# A nanobody against an S4 domain protein, one side chain at a time

The target is an RNA-binding S4 domain-containing protein from Alphaproteobacteria: MDRQRLDKWLWHARVVKTRTDAAALVAKGRVRINGARQTSPGHAVKAGEVLTITLDSRVRILKITGFAERRGDSAAARAIYVDLQPAPE

The starting binder is a nanobody (VHH) of 118 residues: QVQLVESGGGLVQPGGSLRLSCAASGFPISKYYMTWVRQAPGKGPEWIAVIFTDGEVERTDSTKGRFTISRDNAKNTLYLQMTSLKPEDTALYYCAKLGETPEDRGYRGPGTQVTVSS

Backbone model:
């Protein structure tokens, strides 16, 4: 079963625009993995883990379903997670 | 059945305060992430604050610390204390139970209107 650094995964999932923003988001304590706050951007995540991400304008809850080798387009990003808290619209 | 009913909205002058309530039934709010969201006319939803199961909170920077989420687990009720209200805070405010698994998706209430105007 593959794993990937938390910051790289967030960037591949297009949660943030840059890898640097992903690392900063994690370091600021804005990410919980299965309910537990994680501040290490290099922490390895696995399929099946649930991320709670508090962004400036919204909270996202994403279940990891896969890993990409590259940062792809929006469709590629949506393929590596299930959004457990879809927006009302 | 899950139900969320918001109350406490209304018309208030700039600088005023309101306390919104969200009465929950059909589930214990202590076991779910609970959040407040607002939606102004013609805009998308704007997240305000979340309270986690361990009681920790996070809130949006956009309200500059004027809004505080809390809960009373014994009454199964979520609150939003709003202070120093401004016209730009005019919106429909609703609470939501966040989904944590594919099997237990989220739910939101119908909302309560807050109008800040002279």
């Amino acid at each position: 079963m593959d794993r990937q650094r938390l910051d790289k995964w967030l960037w591949h999932a297009r949660v943030v625009k840059t890898r640097t923003d992903a690392a900063a988001l994690v370091a600021k304590g804005r990410v919980r993995i299965n309910g537990a706050r994680q501040t290490s951007p290099g922490h390895a995540v696995k399929a099946g883990e649930v991320l709670t991400i508090t962004l400036d304008s919204r909270v996202r809850i994403l279940k990891i379903t896969g890993f990409a080798e590259r940062r792809g387009d929006s469709a590629a990003a949506r393929a590596i997670y299930v959004d457990l808290q879809p927006a009302p619209e | 059945q899950v139900q969320l009913v918001e109350s406490g909205g209304g018309l208030v002058q700039p600088g005023g305060s309101l306390r919104l309530s969200c009465a929950a039934s059909g589930f214990p709010i202590s076991k779910y992430y609970m959040t407040w969201v607002r939606q102004a006319p013609g805009k998308g939803p704007e997240w305000i604050a979340v309270i986690f199961t361990d009681g920790e909170v996070e809130r949006t920077d956009s309200t500059k610390g004027r809004f505080t989420i809390s809960r009373d687990n014994a009454k199964n009720t979520l609150y939003l204390q709003m202070t120093s209200l401004k016209p730009e805070d005019t919106a429909l405010y609703y609470c939501a139970k966040l989904g944590e698994t594919p099997e237990d998706r989220g739910y939101r209430g119908p909302g309560t209107q807050v109008t800040v105007s002279s």

The site is made of strands and neighbouring loops. On its strands the target presents Arg32, Thr52, Thr54, Val59 and Ile61, and its loops add Arg30, Arg37, Asp56, Ser57, Leu84 and Gln85. The nanobody meets this mixture of charged, polar and nonpolar groups with its three binding loops, CDR1 to CDR3, and part of its framework. Numbering runs sequentially along each chain and follows no antibody scheme.

Every structure and outcome here is a computer prediction, and none is measured. Each step edits the binder and compares the variant with the best design so far, called the reference, which at first is the starting design.

## CDR2 and the edge of CDR3

The binder's Phe52, in CDR2, rests against the target's Arg32 and Thr52. Is it correct to say that changing Phe52 to Trp gives a variant that outperforms the reference?

No, it is predicted to underperform. The variant cannot be placed on the target with confidence, so its contacts are unknown. The larger double ring may be too much for the space that phenylalanine fills.

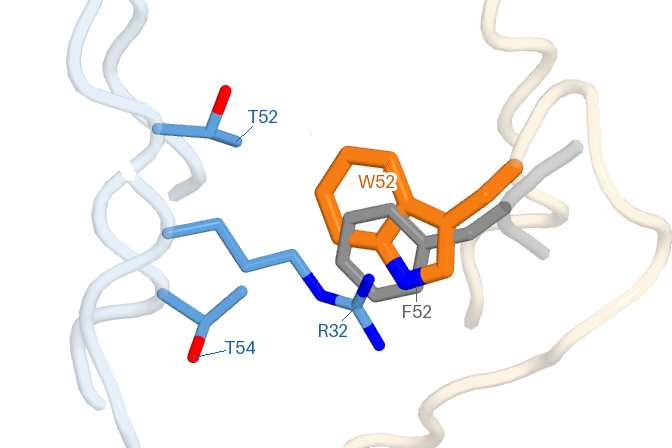
Phe52 to Trp, with the old side chain in gray, the new one in orange and the target's Arg32, Thr52 and Thr54 in blue. In every panel, a dashed line is a polar contact in that particular model; the description keeps to bonds found in a majority of the models.

Over in CDR3, Thr101 only grazes the target's Leu84. Can Thr101 to Ile be regarded as beneficial for engaging the target?

No, it is predicted to be detrimental, and no reliable structure of the complex emerges. A nearby leucine, it seems, is not reason enough to make a position more hydrophobic.

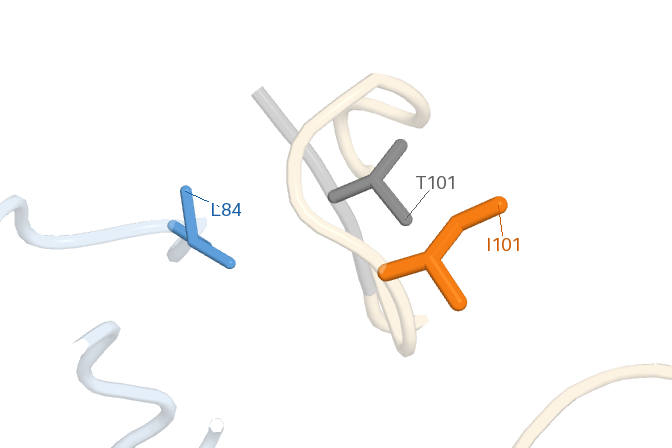
Thr101 to Ile, beside the target's Leu84.

Stay with that threonine and its faint contact with the target's Leu84. What would you expect Thr101 to Tyr to do to the strength of binding, if anything?

It probably weakens it, according to the prediction. The binding arrangement is uncertain, but a hydroxyl at the end of a large ring appears to be no substitute for the compact threonine.

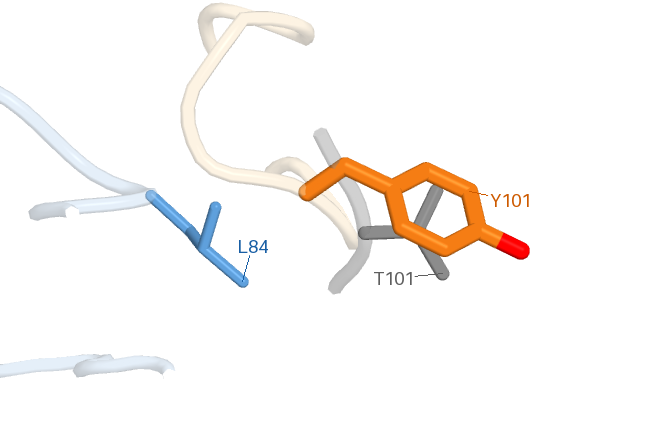
Thr101 to Tyr near the target's Leu84, with the variant laid onto the reference's pose.

Back in CDR2, Glu56 forms salt bridges with the target's Arg32 and Arg37. What is your call on Glu56 to Tyr: keep, cut or indifferent?

Cut, because predicted binding worsens. There is no trustworthy geometry to inspect. Still, a neutral tyrosine cannot form salt bridges, so the loss of charge beside these arginines is the likely cost.

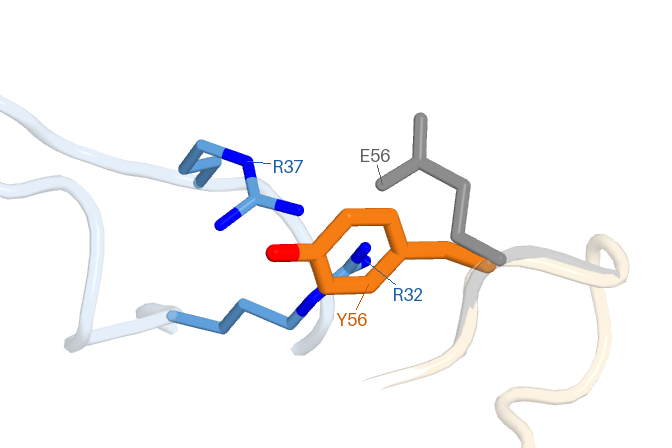
Glu56 to Tyr, overlaid on the reference's pose, with the target's Arg32 and Arg37.

Val50, also in CDR2, lies against the target's Val59. Would it be fair to say that Val50 to Glu beats the reference?

No, it falls behind in the prediction, and its position on the target is unresolved. Glutamate is both longer and charged, and it may pay a price for shedding water beside a nonpolar neighbour.

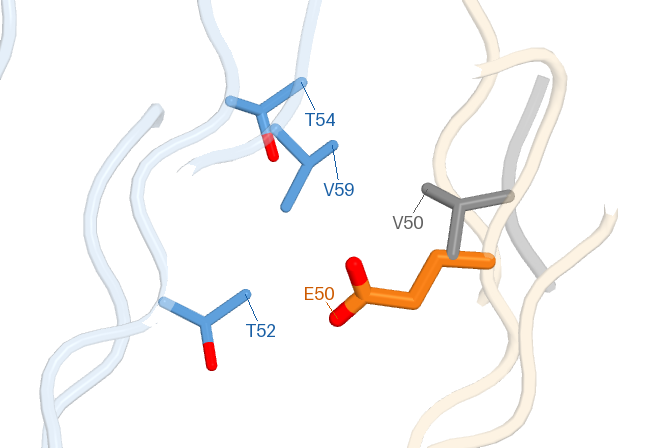
Val50 to Glu, with the target's Thr52, Thr54 and Val59.

Return to the binder's Thr101, just within reach of the target's Leu84. Can we count Thr101 to Val as a benefit?

No, the computed effect is harmful, again without a dependable structure. Valine is nearly threonine's shape, with a methyl in place of the hydroxyl, so bulk alone is a poor explanation. Together with isoleucine and tyrosine, it suggests that this position prefers something both small and polar.

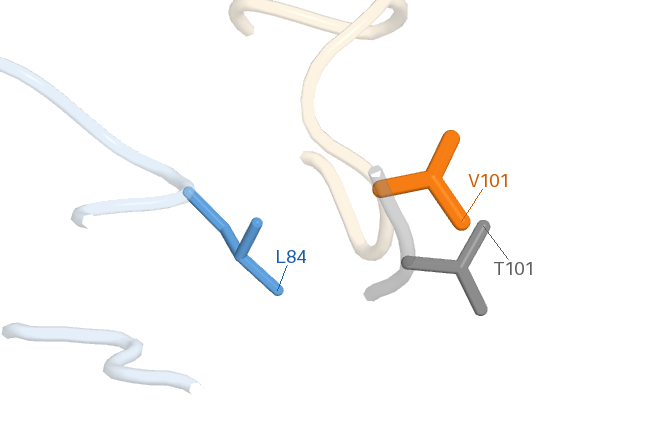
Thr101 to Val, next to the target's Leu84.

The binder's Phe52 still lies against the target's Arg32 and Thr52. How would you expect binding to respond to Phe52 to Glu?

It is predicted to weaken, and the complex is too uncertain to read. An acid could in principle pair with the arginine, but that possibility apparently does not make up for losing the ring's flat packing surface.

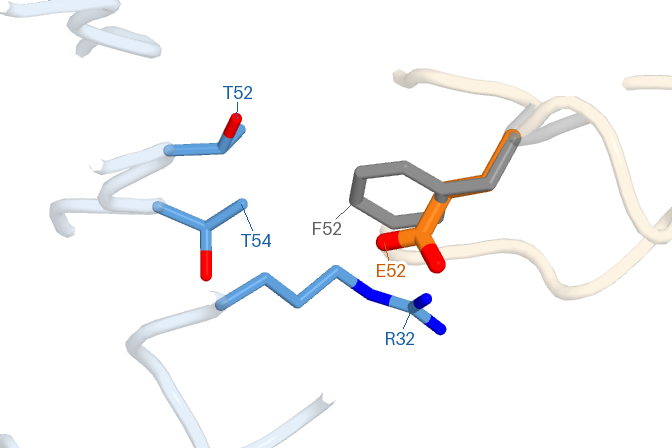
Phe52 to Glu, laid onto the reference's pose, with the target's Arg32, Thr52 and Thr54.

Nearby in CDR2, Asp54 makes a salt bridge with the target's Arg32. Should we keep Asp54 to Tyr, cut it or be indifferent?

Cut it, as modelled binding gets worse. No convincing placement is found for the variant. As at binder position 56, tyrosine removes a negative charge facing arginine, which plausibly accounts for the loss.

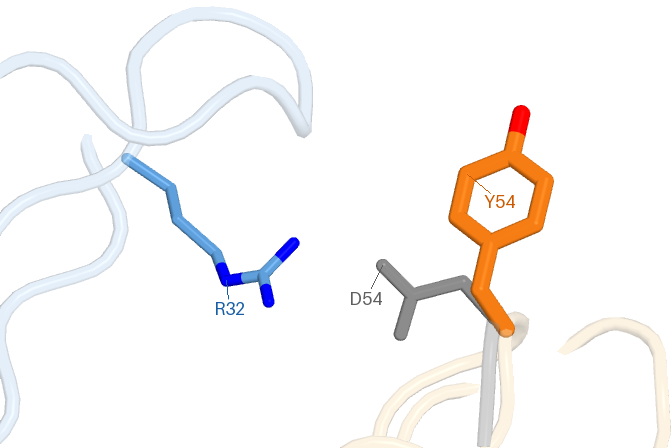
Asp54 to Tyr, superimposed on the reference's pose beside the target's Arg32.

Consider adding just a hydroxyl to the binder ring that meets the target's Arg32 and Thr52. Is it true that Phe52 to Tyr outperforms the reference?

No, it is predicted to do worse, and its contacts cannot be assigned reliably. Tryptophan, glutamate and tyrosine all trail phenylalanine, which suggests a preference for a wholly nonpolar ring of this size. The starting design remains the reference.

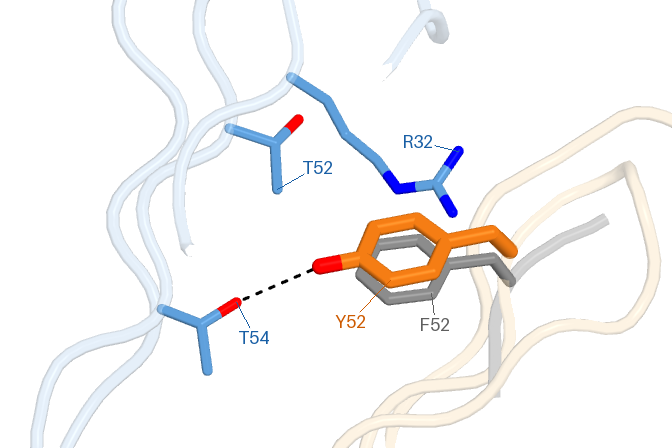
Phe52 to Tyr, with the target's Arg32, Thr52 and Thr54.

## Around the target's Thr52 and Thr54

In CDR1, Tyr33 sits against the target's Thr52. Can Tyr33 to Leu be considered helpful to binding?

Yes, it is predicted to help, and this variant becomes the reference. Leucine maintains the contact with the target's Thr52, while the binder's framework residue Trp47 loses a backbone hydrogen bond to the target's Ser57. A smaller side chain may fit more easily, but the contacts do not explain the gain.

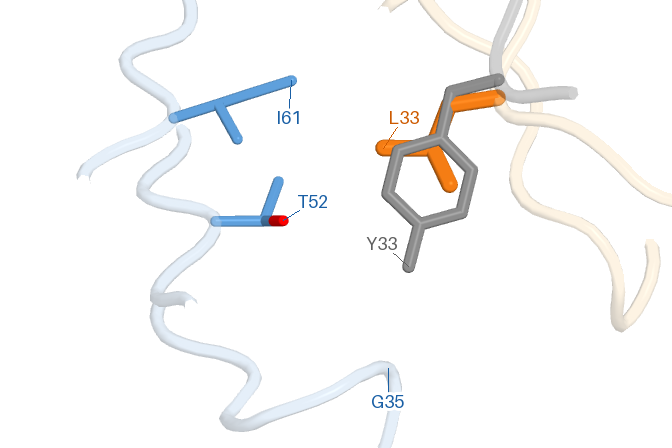
Tyr33 to Leu, with the target's Gly35, Thr52 and Ile61.

In this reference, Glu58 of CDR2 leans on the target's Thr54, without the salt bridge to the target's Arg37 that it has in the starting design. What, if anything, would you expect from Glu58 to Asp?

Predicted binding becomes far stronger, and the edit is carried forward with Leu33. Asp58 forms a salt bridge with the target's Arg37, and both touches and hydrogen bonds to its Thr54. The likely reason is reach: a side chain shorter by one carbon puts the same charge where it can serve both partners.

The wider interface shifts too, which may contribute. The binder's Trp47 regains its backbone bond to the target's Ser57 and meets its Leu55, and the binder's Arg59 gains a backbone hydrogen bond with the target's Arg30. Meanwhile the binder's Val50, Leu98 and Pro102 lose their packing against the target's Val59, Pro86 and Lys63, respectively.

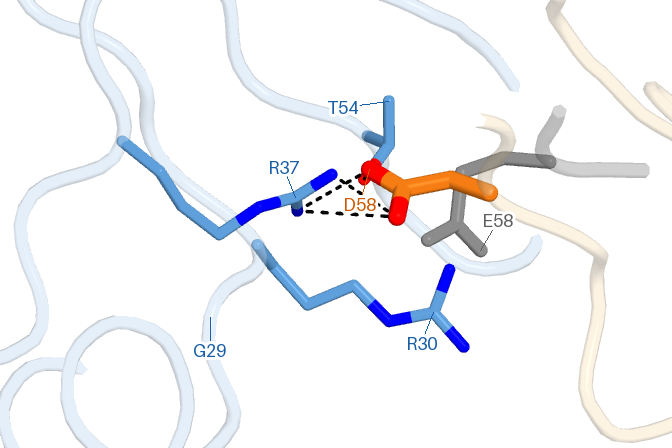
Glu58 to Asp, with the target's Gly29, Arg30, Arg37 and Thr54.

Glu100, in CDR3, hydrogen bonds to the target's Thr52 and lies along its Ile61. How do you call Glu100 to Tyr: keep, cut or indifferent?

Cut, since predicted binding is far worse. Tyrosine loses the hydrogen bond and only skims the target's Ile61 and Leu84. The binder's Val50 and Phe52 regain contact with the target's Val59 and Thr52, respectively, but that does not compensate. Glutamate probably suits this spot because its flexible stem can pack while its tip accepts a hydrogen bond.

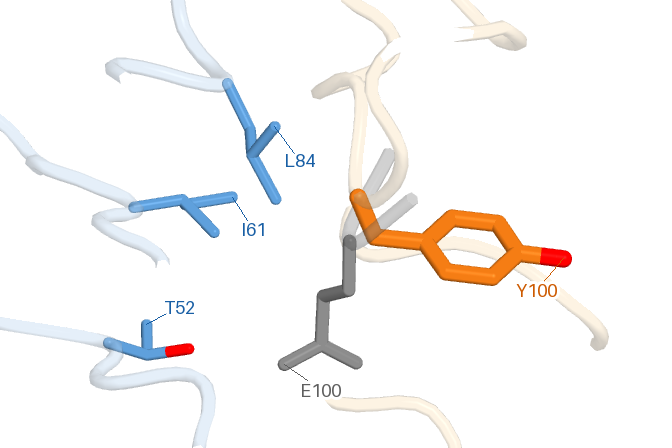
Glu100 to Tyr, with the target's Thr52, Ile61 and Leu84.

With Asp58 in place, the binder's Leu33 makes only light contact with the target's Thr52 and Ile61. Is it correct that changing Leu33 to Tyr now outperforms the reference?

No, it is computed to underperform, so leucine stays. Tyrosine does settle against the target's Thr52, so closer contact need not mean a better design. Leucine is favored with either acid at binder position 58, for reasons the contacts leave open.

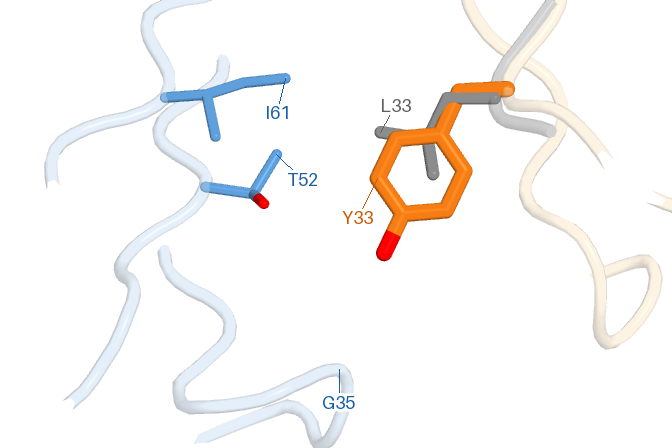
Leu33 to Tyr, with the target's Gly35, Thr52 and Ile61.

The binder's Asp58 pairs with the target's Arg37 and is hydrogen bonded to its Thr54. Can Asp58 to Asn be regarded as beneficial?

No, it is detrimental in the prediction. Asparagine preserves the packing and the hydrogen bond at the target's Thr54, but the salt bridge goes, as does another between the binder's Asp61 and the target's Lys28. Because the two side chains are so alike in shape, charge probably matters here, just as the comparison with glutamate suggests that length does.

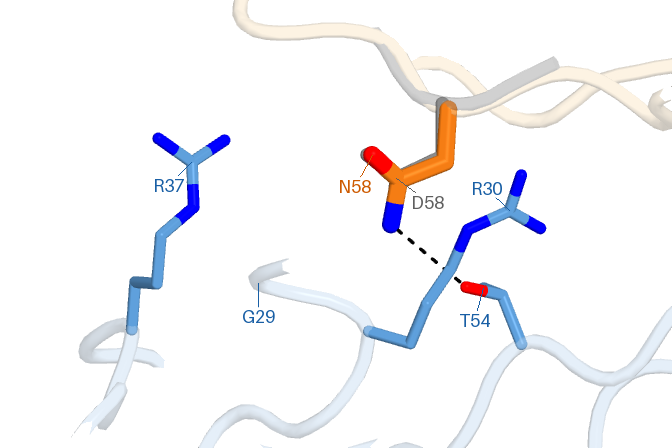
Asp58 to Asn, with the target's Gly29, Arg30, Arg37 and Thr54.

## Toward the target's Val59 and Gln85

The binder's Val50 now just brushes the target's Thr54. What would you expect Val50 to Thr to do to binding strength?

It probably strengthens it, by the prediction, and the variant becomes the reference. Thr50 itself has only a glancing contact with the target's Val59. Elsewhere, the binder's Trp47 trades the target's Leu55 and Arg58 for its Arg30, and moves its backbone bond from the target's Ser57 to Asp56. The binder's Gly106 also gains a backbone hydrogen bond to the target's Gln85.

The benefit may therefore be indirect. Unlike glutamate, threonine adds polarity without charge or extra length, and perhaps lets the surrounding interface settle differently.

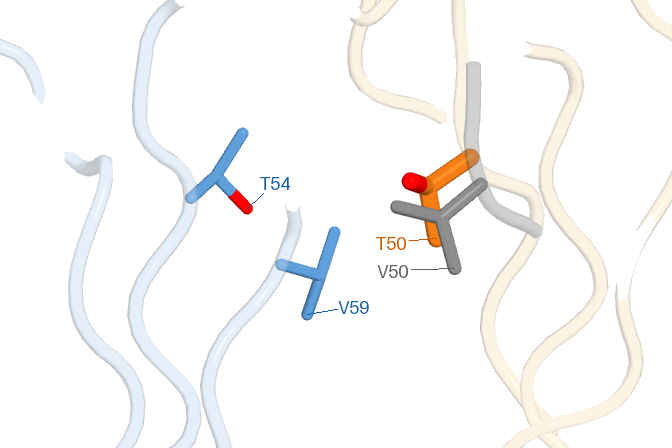
Val50 to Thr, with the target's Thr54 and Val59.

Gly99, in CDR3, hydrogen bonds through its backbone to the target's Gln85. Is Gly99 to Asp one to keep, one to cut or a matter of indifference?

It is one to cut, for predicted binding is much worse. Aspartate scarcely reaches the target's Ile61, and the backbone bond is gone. The binder's Asp104 and Gly106 also lose their bonds to the target's Gln85, and its Pro102 comes away from the target's Leu84. Such widespread loss suggests that glycine permits a loop shape or close approach that aspartate cannot match.

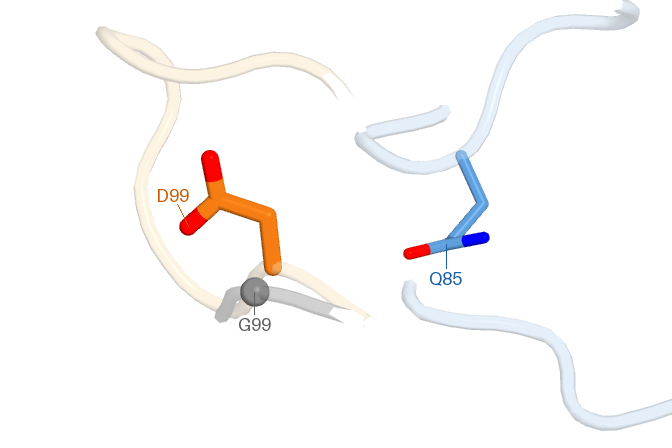
Gly99 to Asp, with the target's Gln85.

## The interface as a whole

The best design of the series is: QVQLVESGGGLVQPGGSLRLSCAASGFPISKYLMTWVRQAPGKGPEWIATIFTDGEVDRTDSTKGRFTISRDNAKNTLYLQMTSLKPEDTALYYCAKLGETPEDRGYRGPGTQVTVSS

It carries Tyr33 to Leu, Glu58 to Asp and Val50 to Thr. Its interface is modelled with confidence, and it is predicted to bind far better than the starting design.

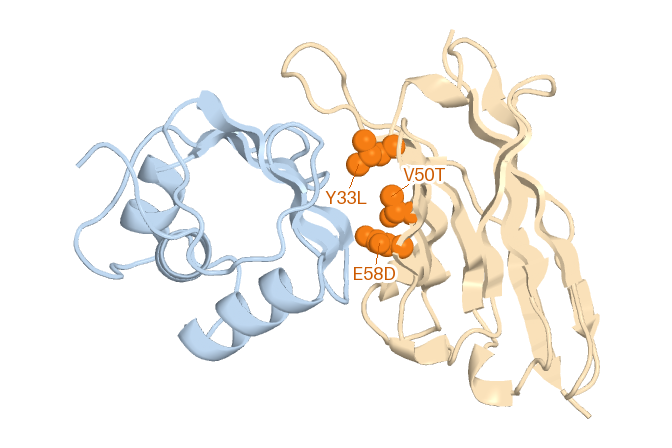
The whole final complex, with the target in pale blue, the binder in pale orange and the side chains that differ from the start as orange spheres.

So what does this target want from a binder? Opposite its Arg32 and Arg37, the predictions favor an acidic CDR2, with Asp54, Glu56 and the short Asp58 supplying salt bridges and Phe52 supplying a plain aromatic ring. They also favor leucine over tyrosine at binder position 33, and a small, neutral, polar threonine at position 50.

In CDR3, they favor Gly99, a glutamate at position 100 that reaches the target's Thr52 and Ile61, and threonine at position 101. The backbones of the binder's Gly99, Asp104 and Gly106 hold the target's Gln85. The binder's Trp47, Arg59, Leu98 and Pro102 also carry the modelled interface, though no step tests them.

The predictions argue against neutralizing the CDR2 acids, enlarging the Phe52 ring or making that position polar, and putting a long acid at position 50. In CDR3, they discourage making Thr101 bulkier or greasier and, most strongly, placing aspartate at position 99 or tyrosine at position 100.